Engineer: The target is a nucleotidyltransferase from Rhizobiaceae: MTLIRLTPEGDDLWPFEMDDRLAAIDGFMYAVGVERYWIAGGYFRDQEAGIPFKDIDVFIPGSDPLPNDGSCIRYDLASAAVATIAGAEVNFIRLFHAHTLETVLKRMDIGICQIGRDRVEGTVVTQAYLDDVTNRTLTLMTRPETEADFDHIKRVKAKFPEHKVVCAFP

The starting nanobody, numbered sequentially along its chain, is: ELQLVESGGGLVQAGGSLTVSCAASGRSTSVSFLGWSRQAPGKERELVAVINYFSVPKFADTVKGRFTISRDNAKNTLYLQMNSLKPEDTAMYYCYADDVTQGGKAYWGQGTQVTVSG

Co-folded model of the target and the binder:
């Protein structure tokens, strides 16, 4: 599945608006020497929907060190650290099995969450994201299994109460 | 084929208000970014306002607080409400739609003239 550019081409048709939080994160990552990372998920979803976001997720390839490692939380498939940057809670997440923006987005559990920043193309999404927008759905991309999975679905549903939960799996 | 037709332009006194509309036809605009740009004589076209598919607006600094933008997806229509108009707002106002399902292809209307006197 190919990522879809959300923003139009053409410079003079769109407001040039610097996102101070993303700029601060980029500066932080430069200062700590991490060159490969992706910003994706709920932050962009919530900004597009004009609703309050909670945090900003920064994904780092599995072999690279996490910034602010003293707060690191370990999972089977990932590890995470937390910092405050420009007044926002930022989660640094190492994914041991995802090494491109496309694989980061495709692993997200709900279609409407599959949105991120490509440094060249700008904001990019999956078809599942567009389907959720168009059909007013929350498509579960994988079968929920843990309490955390069900809690995440509940939180997203609370933010998009008019979107119906549907499954991409049998 | 998506088509855009503007209406509602005219002559208005400084300090006055005016609403311009853009009727879209041919395809749904539900996943499109919709917007307004303007071009005054001898100047480059400038973006005035956009509204995304969640109905979240963004405005150029020159019109913030004076203009509002809205969309009615049932009528496939975009509106720009202009208040506290100034002579500097005099321009041809163009509606556009950016259809992400067509690789970000932009569609433009013919424009509607807004002239602010005084």
């Amino acid at each position: 599945m190919t990522l879809i550019r959300l923003t139009p081409e053409g410079d003079d048709l769109w407001p040039f608006e610097m996102d101070d939080r993303l700029a601060a994160i980029d500066g932080f990552m430069y200062a700590v020497g991490v060159e490969r990372y992706w910003i994706a998920g709920g932050y962009f979803r919530d900004q597009e929907a004009g609703i309050p976001f909670k945090d900003i997720d920064v994904f780092i390839p599995g072999s690279d060190p996490l910034p602010n490692d003293g707060s690191c939380i370990r999972y089977d498939l990932a590890s995470a650290a937390v910092a405050t940057i420009a007044g926002a809670e930022v989660n640094f997440i190492r994914l041991f099995h995802a090494h491109t923006l496309e694989t980061v987005l495709k692993r997200m559990d709900i279609g409407i969450c599959q949105i991120g920043r490509d440094r060249v193309e700008g904001t990019v999404v999956t078809q599942a994201y567009l389907d959720d927008v168009t059909n007013r759905t929350l498509t579960l991309m994988t079968r929920p299994e843990t309490e955390a999975d069900f809690d995440h679905i509940k939180r997203v549903k609370a933010k998009f109460p008019e979107h119906k939960v549907v499954c991409a799996f049998p | 084929e998506l088509q855009l037709v503007e209406s509602g332009g005219g002559l208005v006194q400084a300090g006055g208000s005016l609403t311009v509309s853009c009727a879209a036809s041919g395809r749904s605009t539900s996943v499109s970014f919709l917007g307004w740009s303007r071009q005054a004589p001898g100047k480059e076209r400038e973006l005035v306002a956009v509204i995304n598919y969640f109905s979240v607006p963004k405005f150029a600094d020159t019109v913030k607080g004076r203009f509002t933008i809205s969309r009615d997806n049932a009528k496939n229509t975009l509106y720009l409400q202009m208040n506290s108009l100034k002579p500097e707002d005099t321009a041809m106002y163009y509606c556009y739609a950016d259809d992400v399902t067509q690789g970000g292809k932009a569609y433009w209307g013919q424009g509607t003239q807004v002239t602010v006197s005084g």

Analyst: All structures and outcomes here are computed predictions, not laboratory measurements.

Engineer: What does Tyr53→Phe/Val56→Lys do in the binder's CDR2?

Analyst: Predicted affinity is lower. Tyr53 lies against target Leu6, Tyr129 and Val133 and hydrogen-bonds to Tyr129, while Val56 rests on target Ala49 and Gly50. The variant cannot be placed reliably, and either the lost hydroxyl or the added charge could be responsible.

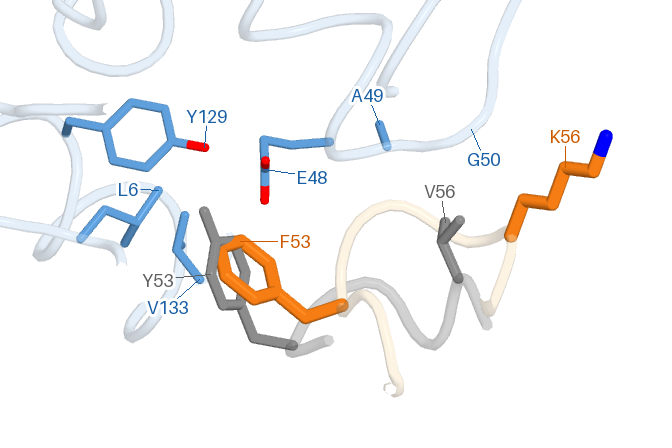
Tyr53→Phe/Val56→Lys is overlaid on the parent pose, with old side chains gray, new ones orange and target residues, including Ala49 and Tyr129, blue. In every panel, a dashed line is a polar contact in that particular model; the text goes by what most predictions agree on, which may be fewer bonds.

Engineer: And Phe54→Thr, in the same loop?

Analyst: It is predicted to weaken binding. Phe54 contacts target Glu48, Ala49, Val133 and Phe160. Threonine is probably too small to cover that largely nonpolar patch, though its own placement is uncertain.

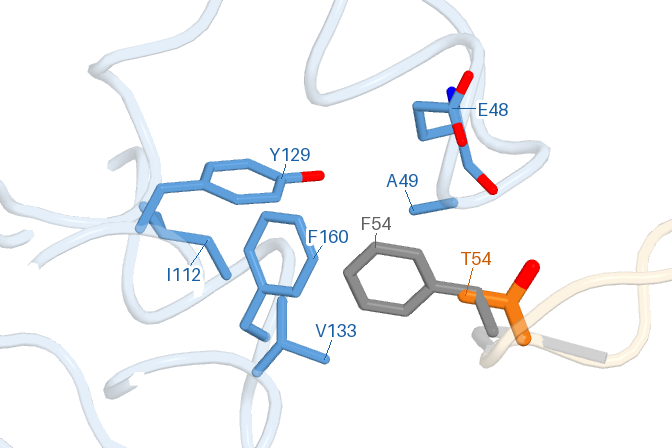
Phe54→Thr is overlaid on the parent pose near target Glu48, Ala49, Val133 and Phe160.

Engineer: What about Tyr53→Pro?

Analyst: Computed binding goes down, and no dependable pose emerges. Proline lacks both the aromatic ring and the hydroxyl that meet target Tyr129, and it may also distort the loop.

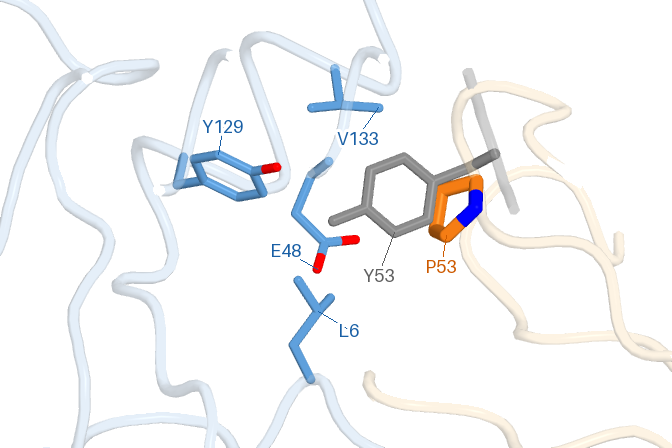
Tyr53→Pro appears with target Leu6, Glu48, Tyr129 and Val133.

Engineer: How does Phe33→Tyr fare in CDR1?

Analyst: Predicted affinity is higher, so this becomes the parent sequence. Phenylalanine leans on target Trp14, whereas tyrosine contacts target Leu6 and Phe16 and hydrogen-bonds to Glu48. That polar link plausibly helps, as may a new backbone hydrogen bond between binder Gly104 and target Glu9.

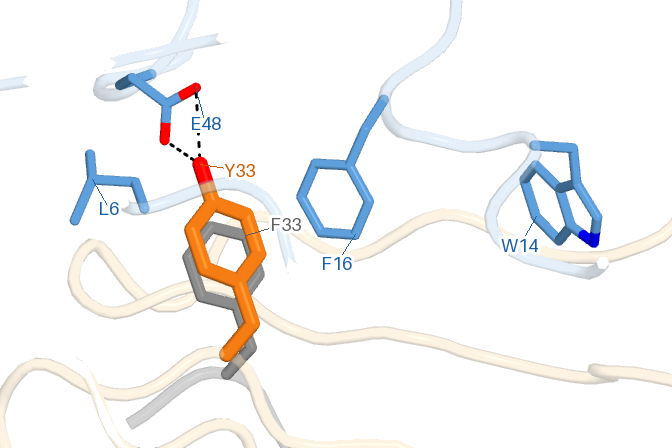
Phe33→Tyr is shown among target Leu6, Trp14, Phe16 and Glu48.

Engineer: What happens with Tyr33→Ser/Lys58→Ile, spanning CDR1 and CDR2?

Analyst: Predicted binding is much weaker. The mutations remove the tyrosine that reaches target Glu48 and a lysine that hydrogen-bonds to the backbone of target Pro15. The new arrangement is uncertain, and the two effects cannot be separated.

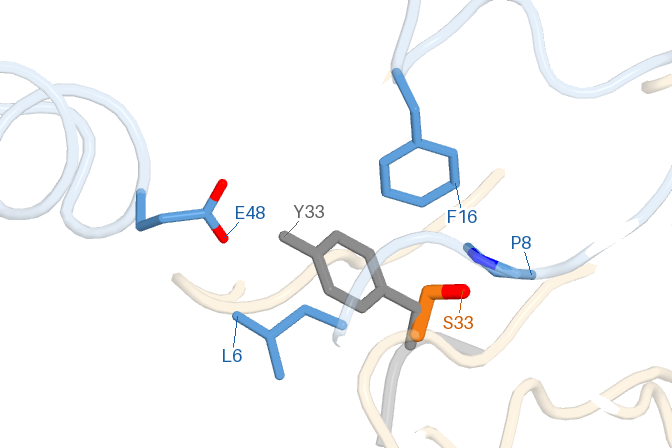
Tyr33→Ser is overlaid on the parent pose beside target Leu6, Phe16 and Glu48.

Engineer: And Tyr53→Trp?

Analyst: This lowers predicted affinity. In the parent sequence, Tyr53 now hydrogen-bonds to both target Glu48 and Tyr129. The bulkier indole presumably cannot reproduce those bonds, although there is no trustworthy pose to inspect.

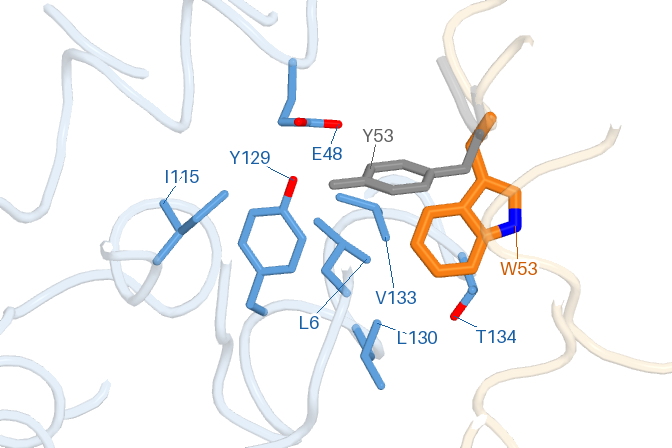
Tyr53→Trp is drawn with target Leu6, Glu48, Tyr129 and Val133.

Engineer: What does Gly104→Tyr do in CDR3?

Analyst: Computed binding goes down. Tyrosine contacts target Ile4 and Arg5 and hydrogen-bonds to the Arg5 backbone, but glycine's backbone bond to target Glu9 disappears. The loop may need glycine's flexibility more than the extra contact.

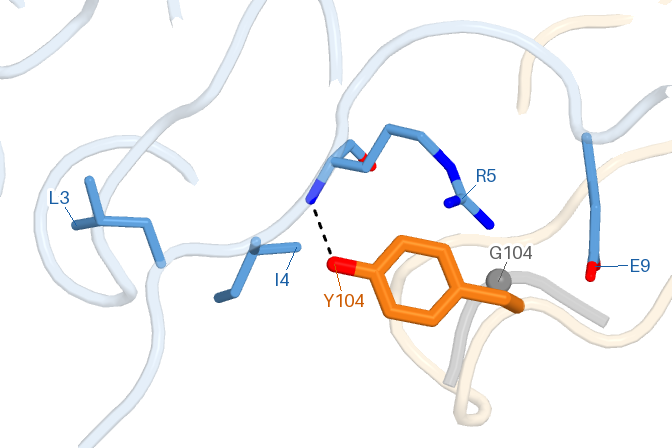
Gly104→Tyr is shown near target Ile4, Arg5 and Glu9, with the parent overlaid on the variant's pose.

Engineer: What about Asp98→Tyr/Val100→Leu, also in CDR3?

Analyst: Predicted binding is much stronger, and both mutations join the parent sequence. Asp98 touches only target Pro8, while tyrosine lies along Leu6, Thr7 and Pro8 and hydrogen-bonds to the Arg5 backbone. Leu100 keeps valine's contact with target Leu6 and also reaches Leu130.

Better coverage by the larger side chains seems to outweigh two losses: binder Tyr53 leaves target Leu6, and binder Gly104 loses its bond to target Glu9. Neither mutation can take the credit alone.

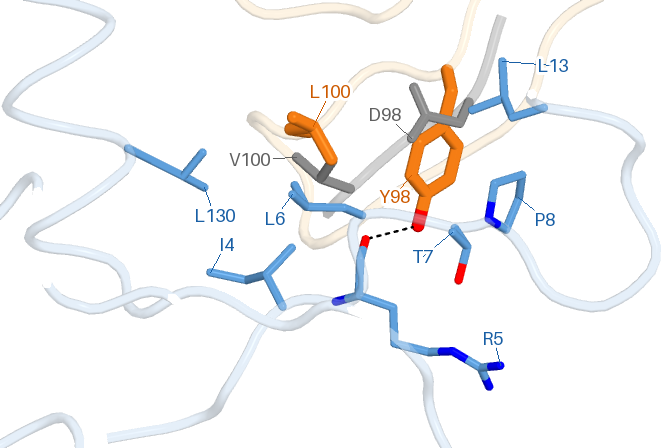
Asp98→Tyr/Val100→Leu appears with target Arg5, Leu6, Thr7, Pro8 and Leu130.

Engineer: How does Phe59→Tyr/Tyr98→Arg compare?

Analyst: The pair is predicted to weaken binding. Of tyrosine's target contacts, Arg98 retains only Pro8, and binder Leu47 loses touch with target Leu13. In CDR2, position 59 goes from having no steady partner to grazing target Trp14. The loss at 98 is the likelier cause, though it is not isolated.

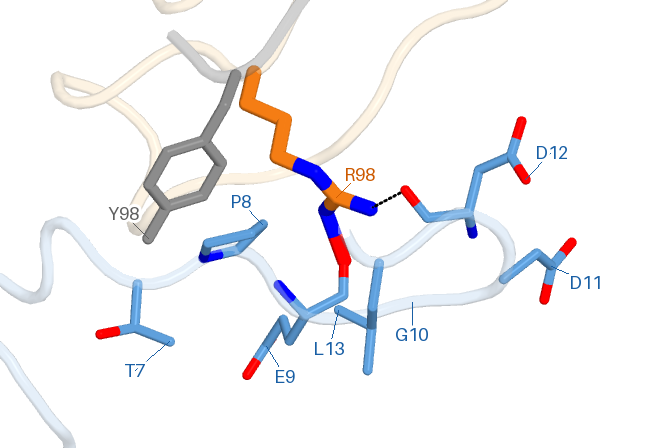
Tyr98→Arg is shown beside target Thr7, Pro8 and Leu13.

Engineer: And Asn52→Tyr in CDR2?

Analyst: Predicted affinity is far lower. Asn52 hydrogen-bonds to both the backbone and side chain of target Glu48. A large ring probably cannot fit where that compact amide does, but the variant's position is unresolved.

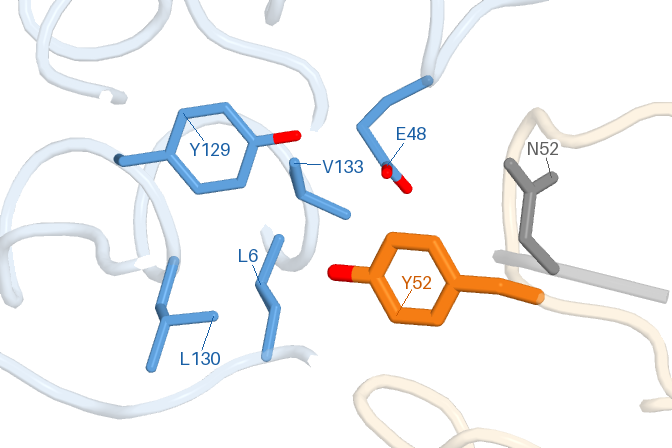
Asn52→Tyr is drawn with target Leu6, Glu48 and Tyr129.

Engineer: What comes of Tyr53→Trp/Tyr96→Glu?

Analyst: Computed binding goes down sharply. Trp53 sits against target Leu6, Tyr129 and Val133 without tyrosine's hydrogen bonds to Glu48 and Tyr129. In CDR3, Tyr96 contacts target Asp11 and Leu13 and hydrogen-bonds to Asp11, whereas glutamate finds no steady partner, perhaps repelled by that aspartate. Tryptophan alone is unfavorable in an earlier parent, but both mutations may contribute here.

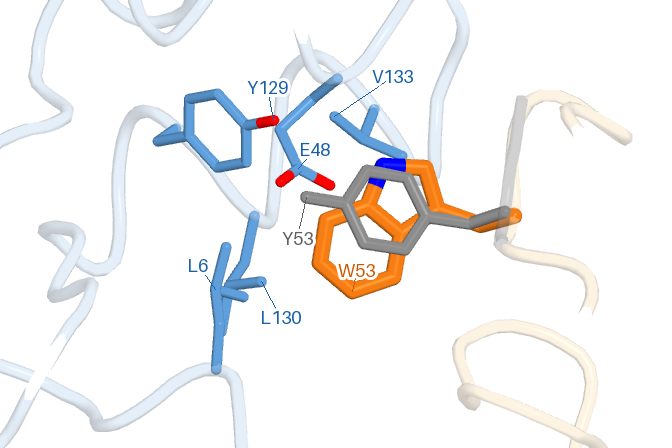
Tyr53→Trp appears among target Leu6, Glu48, Tyr129 and Val133.

Engineer: What about Tyr96→Ala alone?

Analyst: Predicted affinity is essentially unchanged, and the parent sequence keeps Tyr96. Alanine still touches target Leu13 while giving up Asp11, which suggests that the ring and its hydrogen bond are dispensable.

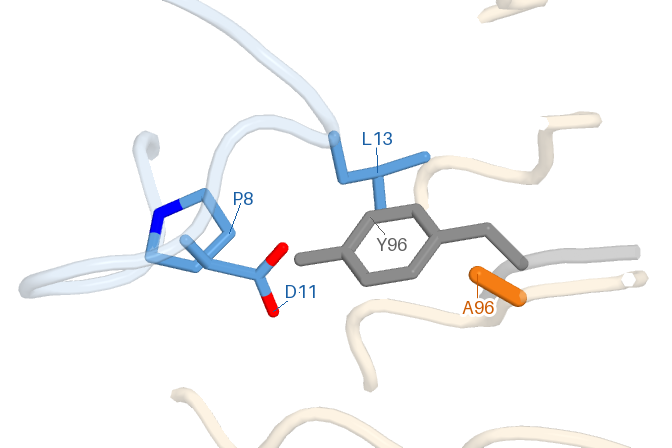
Tyr96→Ala is shown with target Pro8, Asp11 and Leu13.

Engineer: How does Tyr33→Asn fare?

Analyst: Computed binding goes up, and Asn33 is carried forward. Tyrosine's contact with target Leu6 and bond to Glu48 give way to a hydrogen bond with the Leu6 backbone. Binder Tyr53 also regains its contact with that leucine. A well-placed polar group may matter more than bulk at 33.

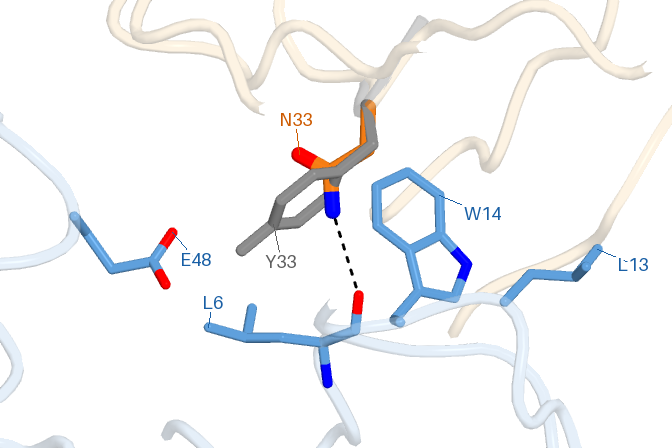
Tyr33→Asn is drawn near target Leu6, Trp14 and Glu48.

Engineer: And Asn52→Ser/Phe59→Tyr?

Analyst: This variant is predicted to weaken binding greatly. Serine only brushes target Glu48, losing asparagine's hydrogen bonds, and binder Tyr53 loses its bond to that glutamate too. Position 59 stays peripheral, skimming target Phe16 and now Glu17. Disruption around Glu48 is the likelier cause, consistent with Asn52→Tyr.

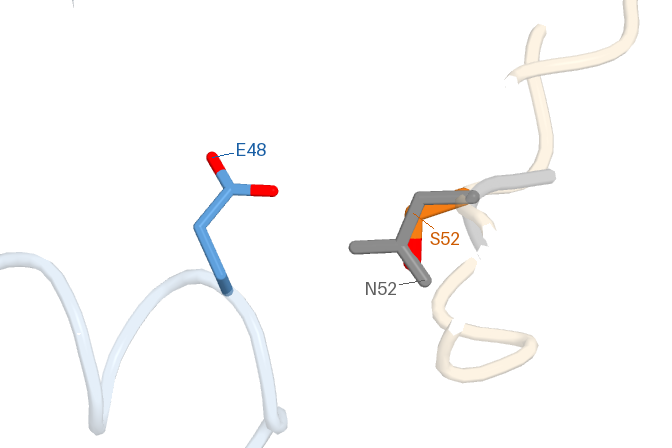
Asn52→Ser appears beside target Glu48.

Engineer: What does Phe59→Val/Gly104→Trp do?

Analyst: Predicted binding is weaker. Val59 loses a faint contact with target Phe16, while Trp104 rests on target Arg5 in place of glycine's light touch on Ile4. Bulk at 104 may again be unwelcome, but the contacts alone do not explain the drop.

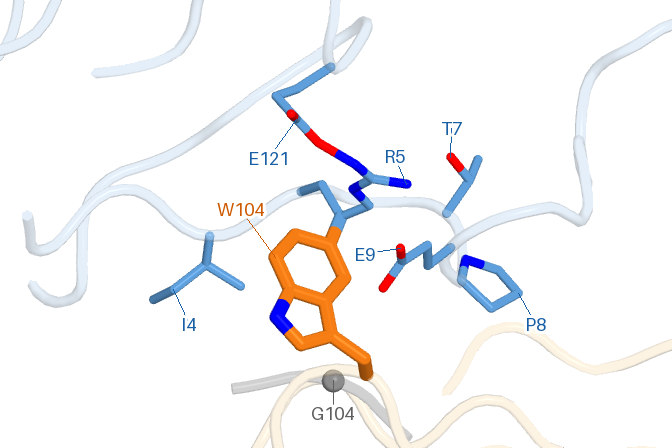
Gly104→Trp is shown with target Ile4, Arg5 and Glu9.

Engineer: Which variant ranks best overall?

Analyst: The one carrying Phe33→Asn/Asp98→Tyr/Val100→Leu, whose predicted affinity is much higher than the starting nanobody's: ELQLVESGGGLVQAGGSLTVSCAASGRSTSVSNLGWSRQAPGKERELVAVINYFSVPKFADTVKGRFTISRDNAKNTLYLQMNSLKPEDTAMYYCYAYDLTQGGKAYWGQGTQVTVSG

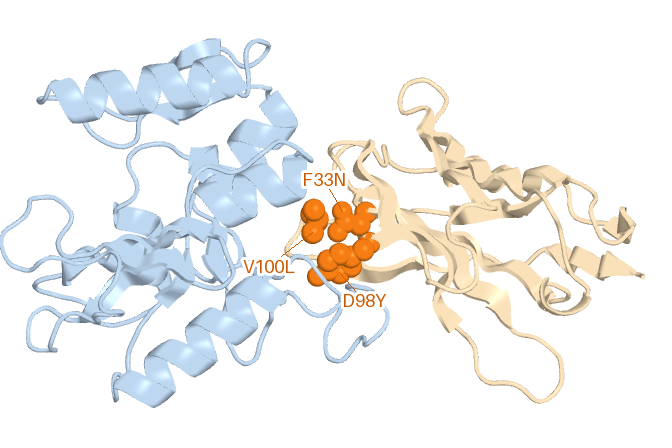
The whole complex shows the target in pale blue and the binder in pale orange, with side chains that differ from the start as orange spheres.

Engineer: So what does this target want from a binder?

Analyst: The predictions favor a precise CDR2: a compact amide at 52 to hold target Glu48, tyrosine at 53 to bond with target Glu48 and Tyr129, and phenylalanine at 54 against target Ala49, Val133 and Phe160. They also favor gripping the target's stretch from Arg5 to Pro8, with binder Asn33 bonding to its backbone and the pair Tyr98 and Leu100 supplying aromatic and aliphatic cover. Binder position 96 tolerates alanine.

They argue against replacing binder Asn52 or Tyr53, shrinking Phe54, or putting a large ring at 104, even when it adds contacts. Arginine at 98 and glutamate at 96 also look unfavorable, though that evidence comes only from paired mutations.